Engineer: The target is a Streptomyces diacylglyceryl transferase, possibly just one domain of it: MIRVRRQRAERRQMMTAEAEVLAELRRLRVQLPQLSGALAASVDGLVLAQDAMSEAEPLAALTAAALGVAQRLTDTAGRGAFHELLLRGDEGYVATYAAGSSAVLTLLAQPRINVGRLHLEARRASARIGDLVDGSLGRLETP

The starting binder is a 63-residue minibinder: MTRRERRKANIRRALEVVEKQLRKYGITVEDLRSGDIDPEKREAGAGWLLAYAHFQARLAALQ

Modelled complex:
């Protein structure tokens, strides 16, 4: 087995996926000009990509922990698997979407944003991000 | 690196981020190890203490 060659391939695959994820975040912010920040993180709490997101590292860690609680909440209430969480603060929204099995998309939005349009575009983006991240990780596991 | 080893490494890095946030509330790594946290600090940092417990539990599950 050539572990060194496999590790190099894993790094190239993840760097390519992160670049594609970043492109998705940038496209989303163009489509939704009232987004003030976008973050894609792993379910382990690490930043995969971010655009205009101050405090990306703390937010990535915090949203991964919050996902654990949110997932328990939907399961305990008989509502099944977690899909999304919308939090409204005084200065706008924090919206978090499951992105496949390995990633989470978090968006900061201004208070005047159209919430329906936010969810529609974010669900599309999180699905694409999930495919990119899960596909990359799945290919690294096969021979 | 195996998937399990990668996940452990990621979680340890996430724990470093959480510990840095907890220091802003005056909660040190020694406080976390001893479990003896000043009640006012514990209340102020409660959200980050929850995150700490979450990642510690996930790390323990990857034994």
């Amino acid at each position: 087995m050539i572990r060194v060659r496999r590790q190099r391939a894993e790094r190239r695959q993840m760097m390519t996926a992160e670049a594609e994820v970043l492109a998705e975040l940038r496209r989303l912010r163009v489509q939704l000009p009232q987004l003030s920040g976008a973050l894609a993180a792993s379910v382990d709490g690490l930043v995969l990509a971010q655009d205009a997101m101050s405090e990306a590292e703390p937010l990535a860690a915090l949203t991964a922990a919050a996902l654990g609680v949110a997932q328990r909440l939907t399961d305990t209430a008989g509502r099944g698997a977690f899909h999304e969480l919308l939090l409204r603060g005084d200065e706008g929204y924090v919206a978090t979407y499951a992105a496949g099995s390995s990633a989470v998309l978090t968006l900061l939005a201004q208070p005047r944003i159209n919430v329906g349009r936010l969810h529609l575009e974010a669900r599309r983006a999180s699905a694409r991000i999930g495919d990119l991240v899960d596909g990359s990780l799945g290919r690294l596991e096969t021979p | 690196m195996t998937r399990r080893e990668r996940r452990k490494a990621n979680i340890r890095r996430a724990l470093e981020v959480v510990e840095k946030q907890l220091r802003k509330y005056g909660i040190t790594v020694e406080d976390l190890r001893s479990g003896d946290i000043d009640p006012e600090k514990r209340e102020a940092g409660a959200g980050w203490l929850l995150a700490y417990a979450h990642f510690q539990a996930r790390l323990a599950a990857l034994q």

Where does it sit?

Analyst: Its first and third helices cover a target loop, V43 to L46, and the neighboring helical surface from E57 to G68. Its N-terminal end reaches target E141. All structures and outcomes here are predictions, with no measurements behind them.

Engineer: Binder V17 rests against target E57. True or false: V17S would cost predicted binding.

Analyst: True, and the loss is large. Serine only grazes target E57 and P58, although binder A14 gains contact with target G45. Valine's branched, nonpolar bulk probably fills space that serine leaves open.

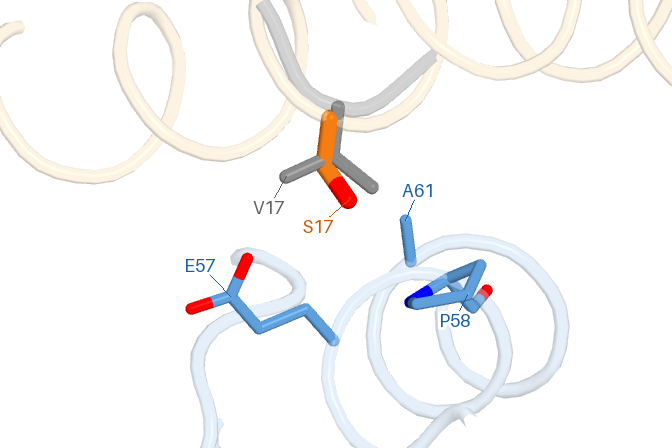
V17S beside target E57, P58 and A61, with the old side chain gray, the new one orange and target residues blue. Throughout, dashed lines are the polar contacts of just the one model drawn; the description keeps to bonds found in a majority of the models.

Engineer: Binder R3 forms a salt bridge with target E141, and binder A51 skims target L62 and A65. Is the R3H, A51S mutant an upgrade or a downgrade?

Analyst: A large predicted downgrade. The complex cannot be modelled reliably, so there are no contacts to interpret, and neither substitution can be singled out.

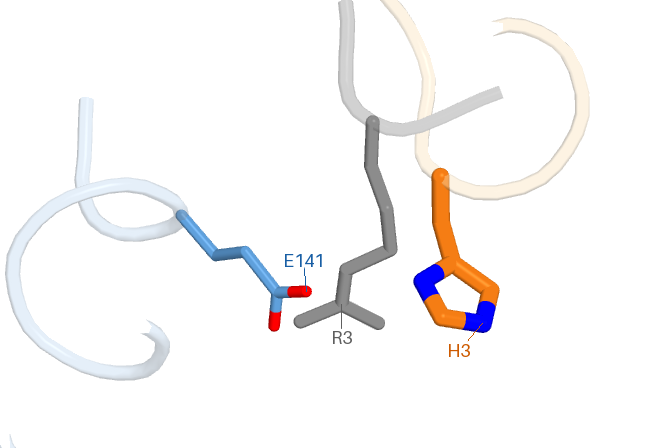
R3H with target E141.

Engineer: Binder R13 lies on target L46. Binder R58 hydrogen-bonds to the target's V43 backbone and pairs with D44. Is binding better with R13K and R58Q?

Analyst: No, it is predicted to be about the same. K13 still covers L46, while Q58 has no lasting contact and binder A14 settles against target G45. R58's links seem dispensable here, unless the other changes compensate. The starting design remains the running best.

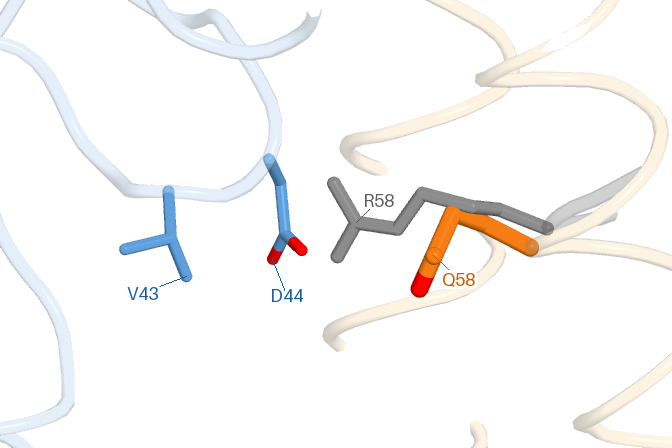
R58Q near target V43 and D44.

Engineer: Binder A14 lightly contacts target D44, G45, L46 and A61. If the binder carried A14T, would binding get stronger?

Analyst: Yes, in the prediction, and this becomes the running best. Threonine hydrogen-bonds to the D44 backbone and nestles against G45 and A61. Binder F55 gains contact with target A65, while binder N10 loses its hydrogen bond to D44. Threonine likely suits this spot by offering both a hydroxyl for the loop and a methyl for packing in a compact side chain.

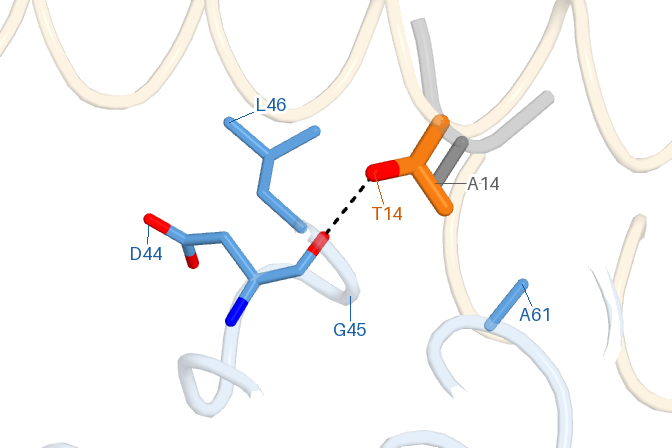
A14T among target D44, G45, L46 and A61.

Engineer: Binder R7 makes a salt bridge with target D44. True or false: R7N would cost binding.

Analyst: True, predicted binding falls. Asparagine hardly reaches D44. Being shorter and neutral, it presumably cannot replace the charge pair.

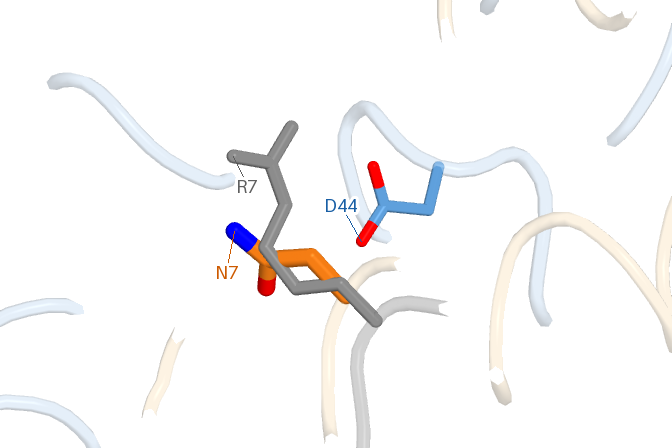
R7N with target D44.

Engineer: Binder R3 leans on target E141 as well as pairing with its charge. Is R3N an upgrade or a downgrade?

Analyst: Neither, a sideways move in the prediction. Asparagine stays against E141 and hydrogen-bonds to it, so a positive charge appears optional here. The running best keeps R3.

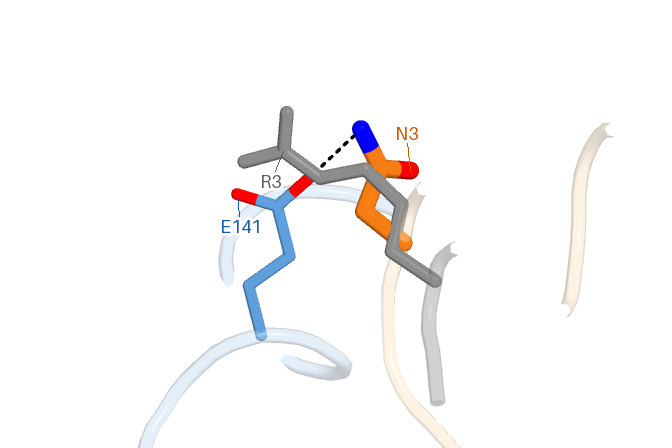
R3N beside target E141.

Engineer: Binder R58 holds the target's V43 backbone and D44 side chain. Is binding better with R58K?

Analyst: Yes, it is predicted to be better, and K58 joins T14 in the running best. Lysine makes the same hydrogen bond and salt bridge. Elsewhere, binder L50 picks up target V69, and binder N10 comes off D44. The slimmer lysine may fit the loop more easily, but the contacts don't clearly explain the gain.

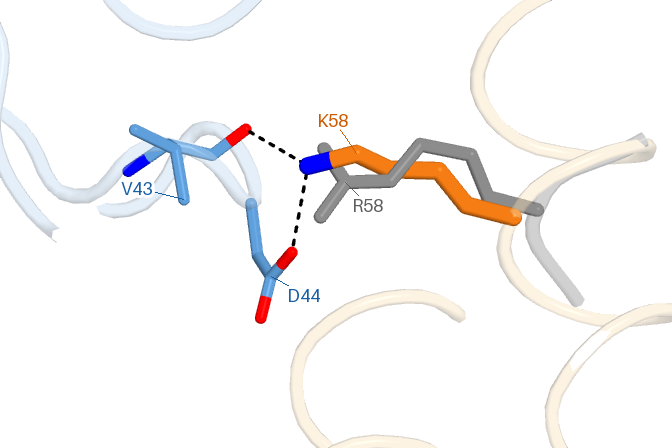
R58K at target V43 and D44.

Engineer: Binder K20 has no persistent target contact. With K20R, would binding get stronger?

Analyst: No, predicted binding stays about the same, and K20 remains. Arginine does form a salt bridge with target E57. Perhaps that pair is so exposed that it does little better than each charge does with water.

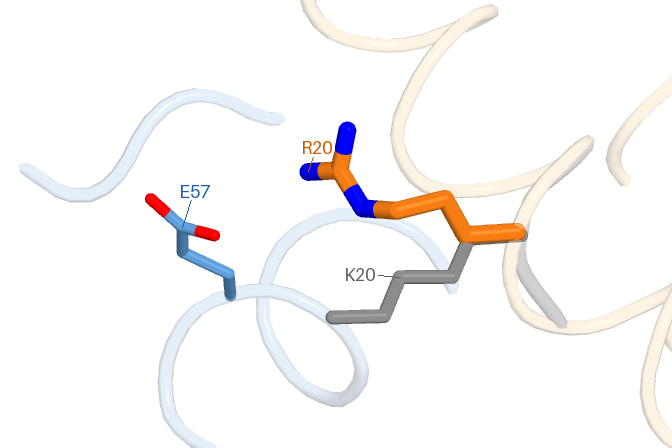
K20R with target E57.

Engineer: In the running best, binder R6 just brushes target L140, and binder N10 sits against target L46. True or false: R6L with N10A would cost binding.

Analyst: False, predicted binding improves, and both enter the running best. L6 still only brushes L140, and A10 keeps the L46 contact. Binder R3 gains target L137, while binder L50 loses V69. Alanine favors a helix, and N10 has already lost its hydrogen bond to D44, which may explain the gain. The credit still belongs to the pair.

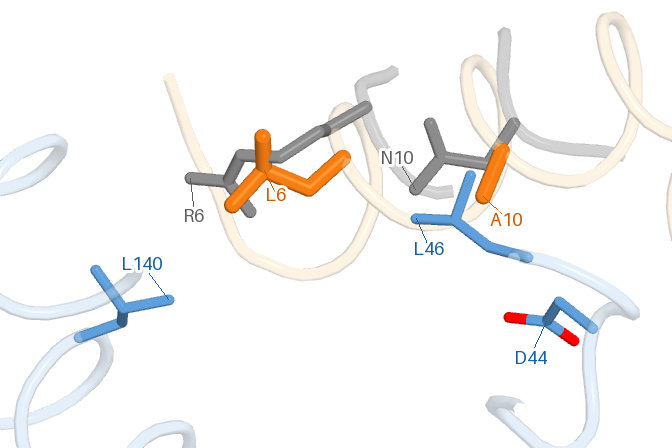
N10A and R6L with target D44, L46 and L140.

Engineer: Binder A10 meets target L46, and binder T14 bonds to the D44 backbone while touching G45 and A61. Is A10S with T14Q an upgrade or a downgrade?

Analyst: A large downgrade in predicted binding. Serine makes only faint contact with D44 and L46. Glutamine still touches G45 and A61, but its hydrogen bond goes to the G45 backbone. Binder R3 gains a hydrogen bond to target S102, yet binder V17 loses target P58, and binder F55 loses D44 and G45. The longer glutamine may wedge the surfaces apart, though serine could share the blame.

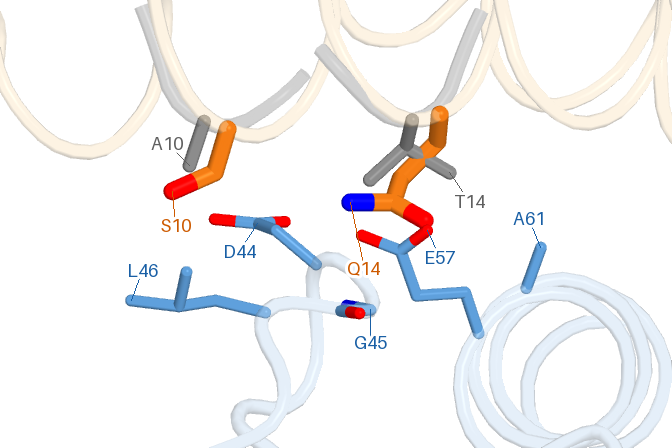
T14Q and A10S amid target D44, G45, L46, E57 and A61.

Engineer: Binder R7 still has its salt bridge to target D44. Is binding better with R7L?

Analyst: No, it is predicted to be worse. Leucine scarcely contacts D44. Binder K58 moves against D44 but loses its V43 hydrogen bond, binder F55 loses target G45, and binder R3 loses target L137. With both polar and nonpolar replacements falling short, arginine's charge and reach probably matter.

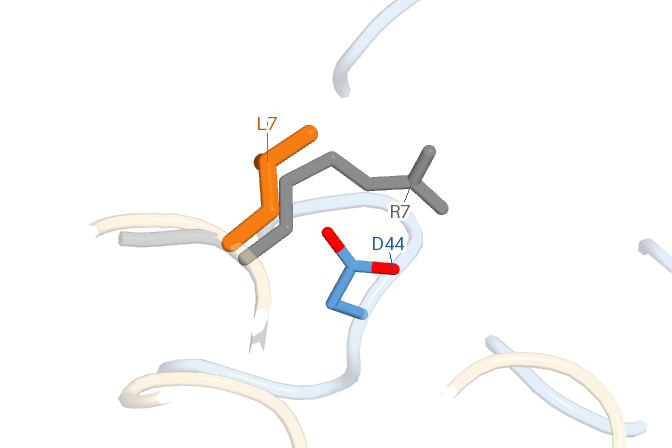
R7L beside target D44.

Engineer: Binder T14 is bonded to the target's D44 backbone, and binder F55 spans target D44, G45, A61, A64 and A65. With T14R and F55I, would binding get stronger?

Analyst: No, it is predicted to weaken sharply, and no dependable binding arrangement emerges. Arginine could crowd the loop, or isoleucine could cover too little of the ring's patch. This mutant cannot separate the two.

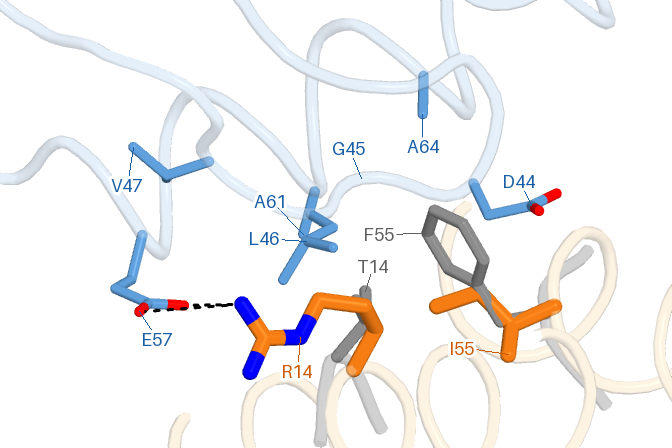
T14R and F55I with target D44, G45, L46, V47, E57, A61 and A64.

Engineer: Binder R13 now only skims target L46, and F55 covers that same patch. True or false: R13K with F55W would cost binding.

Analyst: False, predicted binding is retained, and the running best stands. K13 rests on L46. Tryptophan keeps all of phenylalanine's contacts and adds a hydrogen bond to the target's A61 backbone, while binder R7 draws closer to D44. The target's glycine and alanines seem to leave room for either ring.

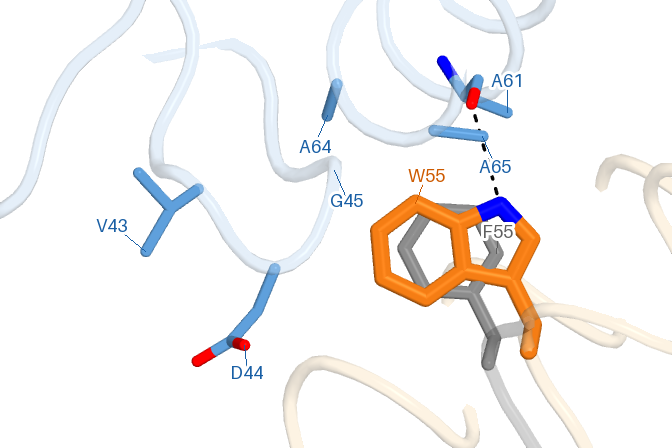
F55W with target V43, D44, G45, A61, A64 and A65.

Engineer: Binder T14 sits against target G45 and A61, bonded to the D44 backbone. Is T14R alone an upgrade or a downgrade?

Analyst: A large predicted downgrade, again without a trustworthy model of the complex. T14R is therefore enough for such a loss, which leaves F55I's own effect unknown. The space is probably too tight for a long side chain, consistent with the T14Q mutant.

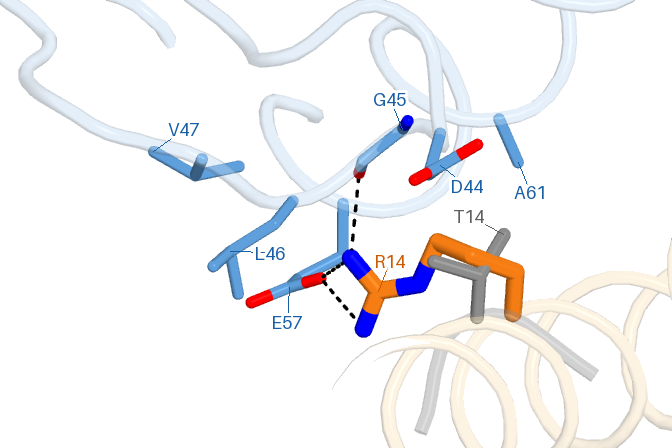
T14R among target D44, G45, L46, V47, E57 and A61.

Engineer: Binder A10 lies against target L46. Is binding better with A10Y?

Analyst: No, worse in the prediction. Tyrosine also contacts L46 but gains no new partner. Its bulk may be awkward beside the loop, although the contacts don't show a cause.

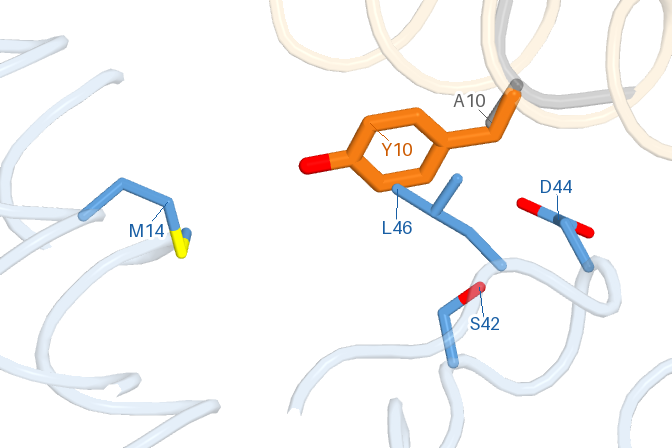
A10Y near target M14, S42, D44 and L46.

Engineer: Binder L6 grazes target L140, and binder V18 grazes target A61. With L6V and V18L, would binding get stronger?

Analyst: No, it is expected to stay about the same, so neither is kept. V6 fits more closely against L140, and L18 against A61, but binder R3 loses its contact and salt bridge with target E141. These changes may offset each other, or each may matter little.

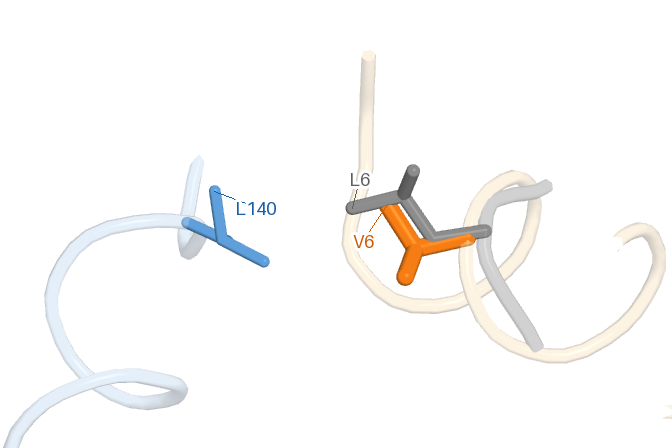
L6V beside target L140.

Engineer: Which design is best overall?

Analyst: The one carrying R6L, N10A, A14T and R58K. It is predicted to bind far better than the start, with a confidently modelled interface: MTRRELRKAAIRRTLEVVEKQLRKYGITVEDLRSGDIDPEKREAGAGWLLAYAHFQAKLAALQ

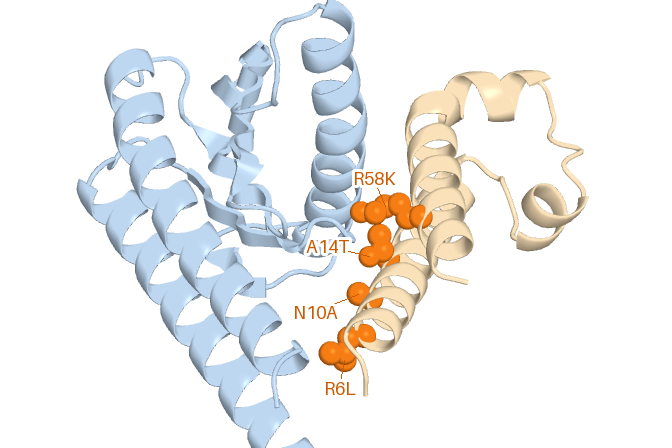
The final complex, with the target pale blue, the binder pale orange and side chains that differ from the start as orange spheres.

Engineer: What does this target want from a binder?

Analyst: The predictions favor a close fit around the target's V43 to L46 loop. On the binder, that means threonine at 14 to bond with the D44 backbone, arginine at 7 to pair with the D44 side chain, and lysine at 58 to reach V43 and D44. Alanine at 10 suits target L46, though its benefit appears only alongside L6.

On the neighboring target helix, they favor valine at binder 17 against E57 and P58, and accept phenylalanine or tryptophan at 55 over A61, A64 and A65. Binder I11, Q21, W48 and H54 also line the interface but are never varied. Binder positions 3, 13 and 20 tolerate some polar swaps, and an extra salt bridge need not help.

The predictions argue against long side chains at binder 14, a bulky ring at 10, serine at 17 and neutral replacements for R7.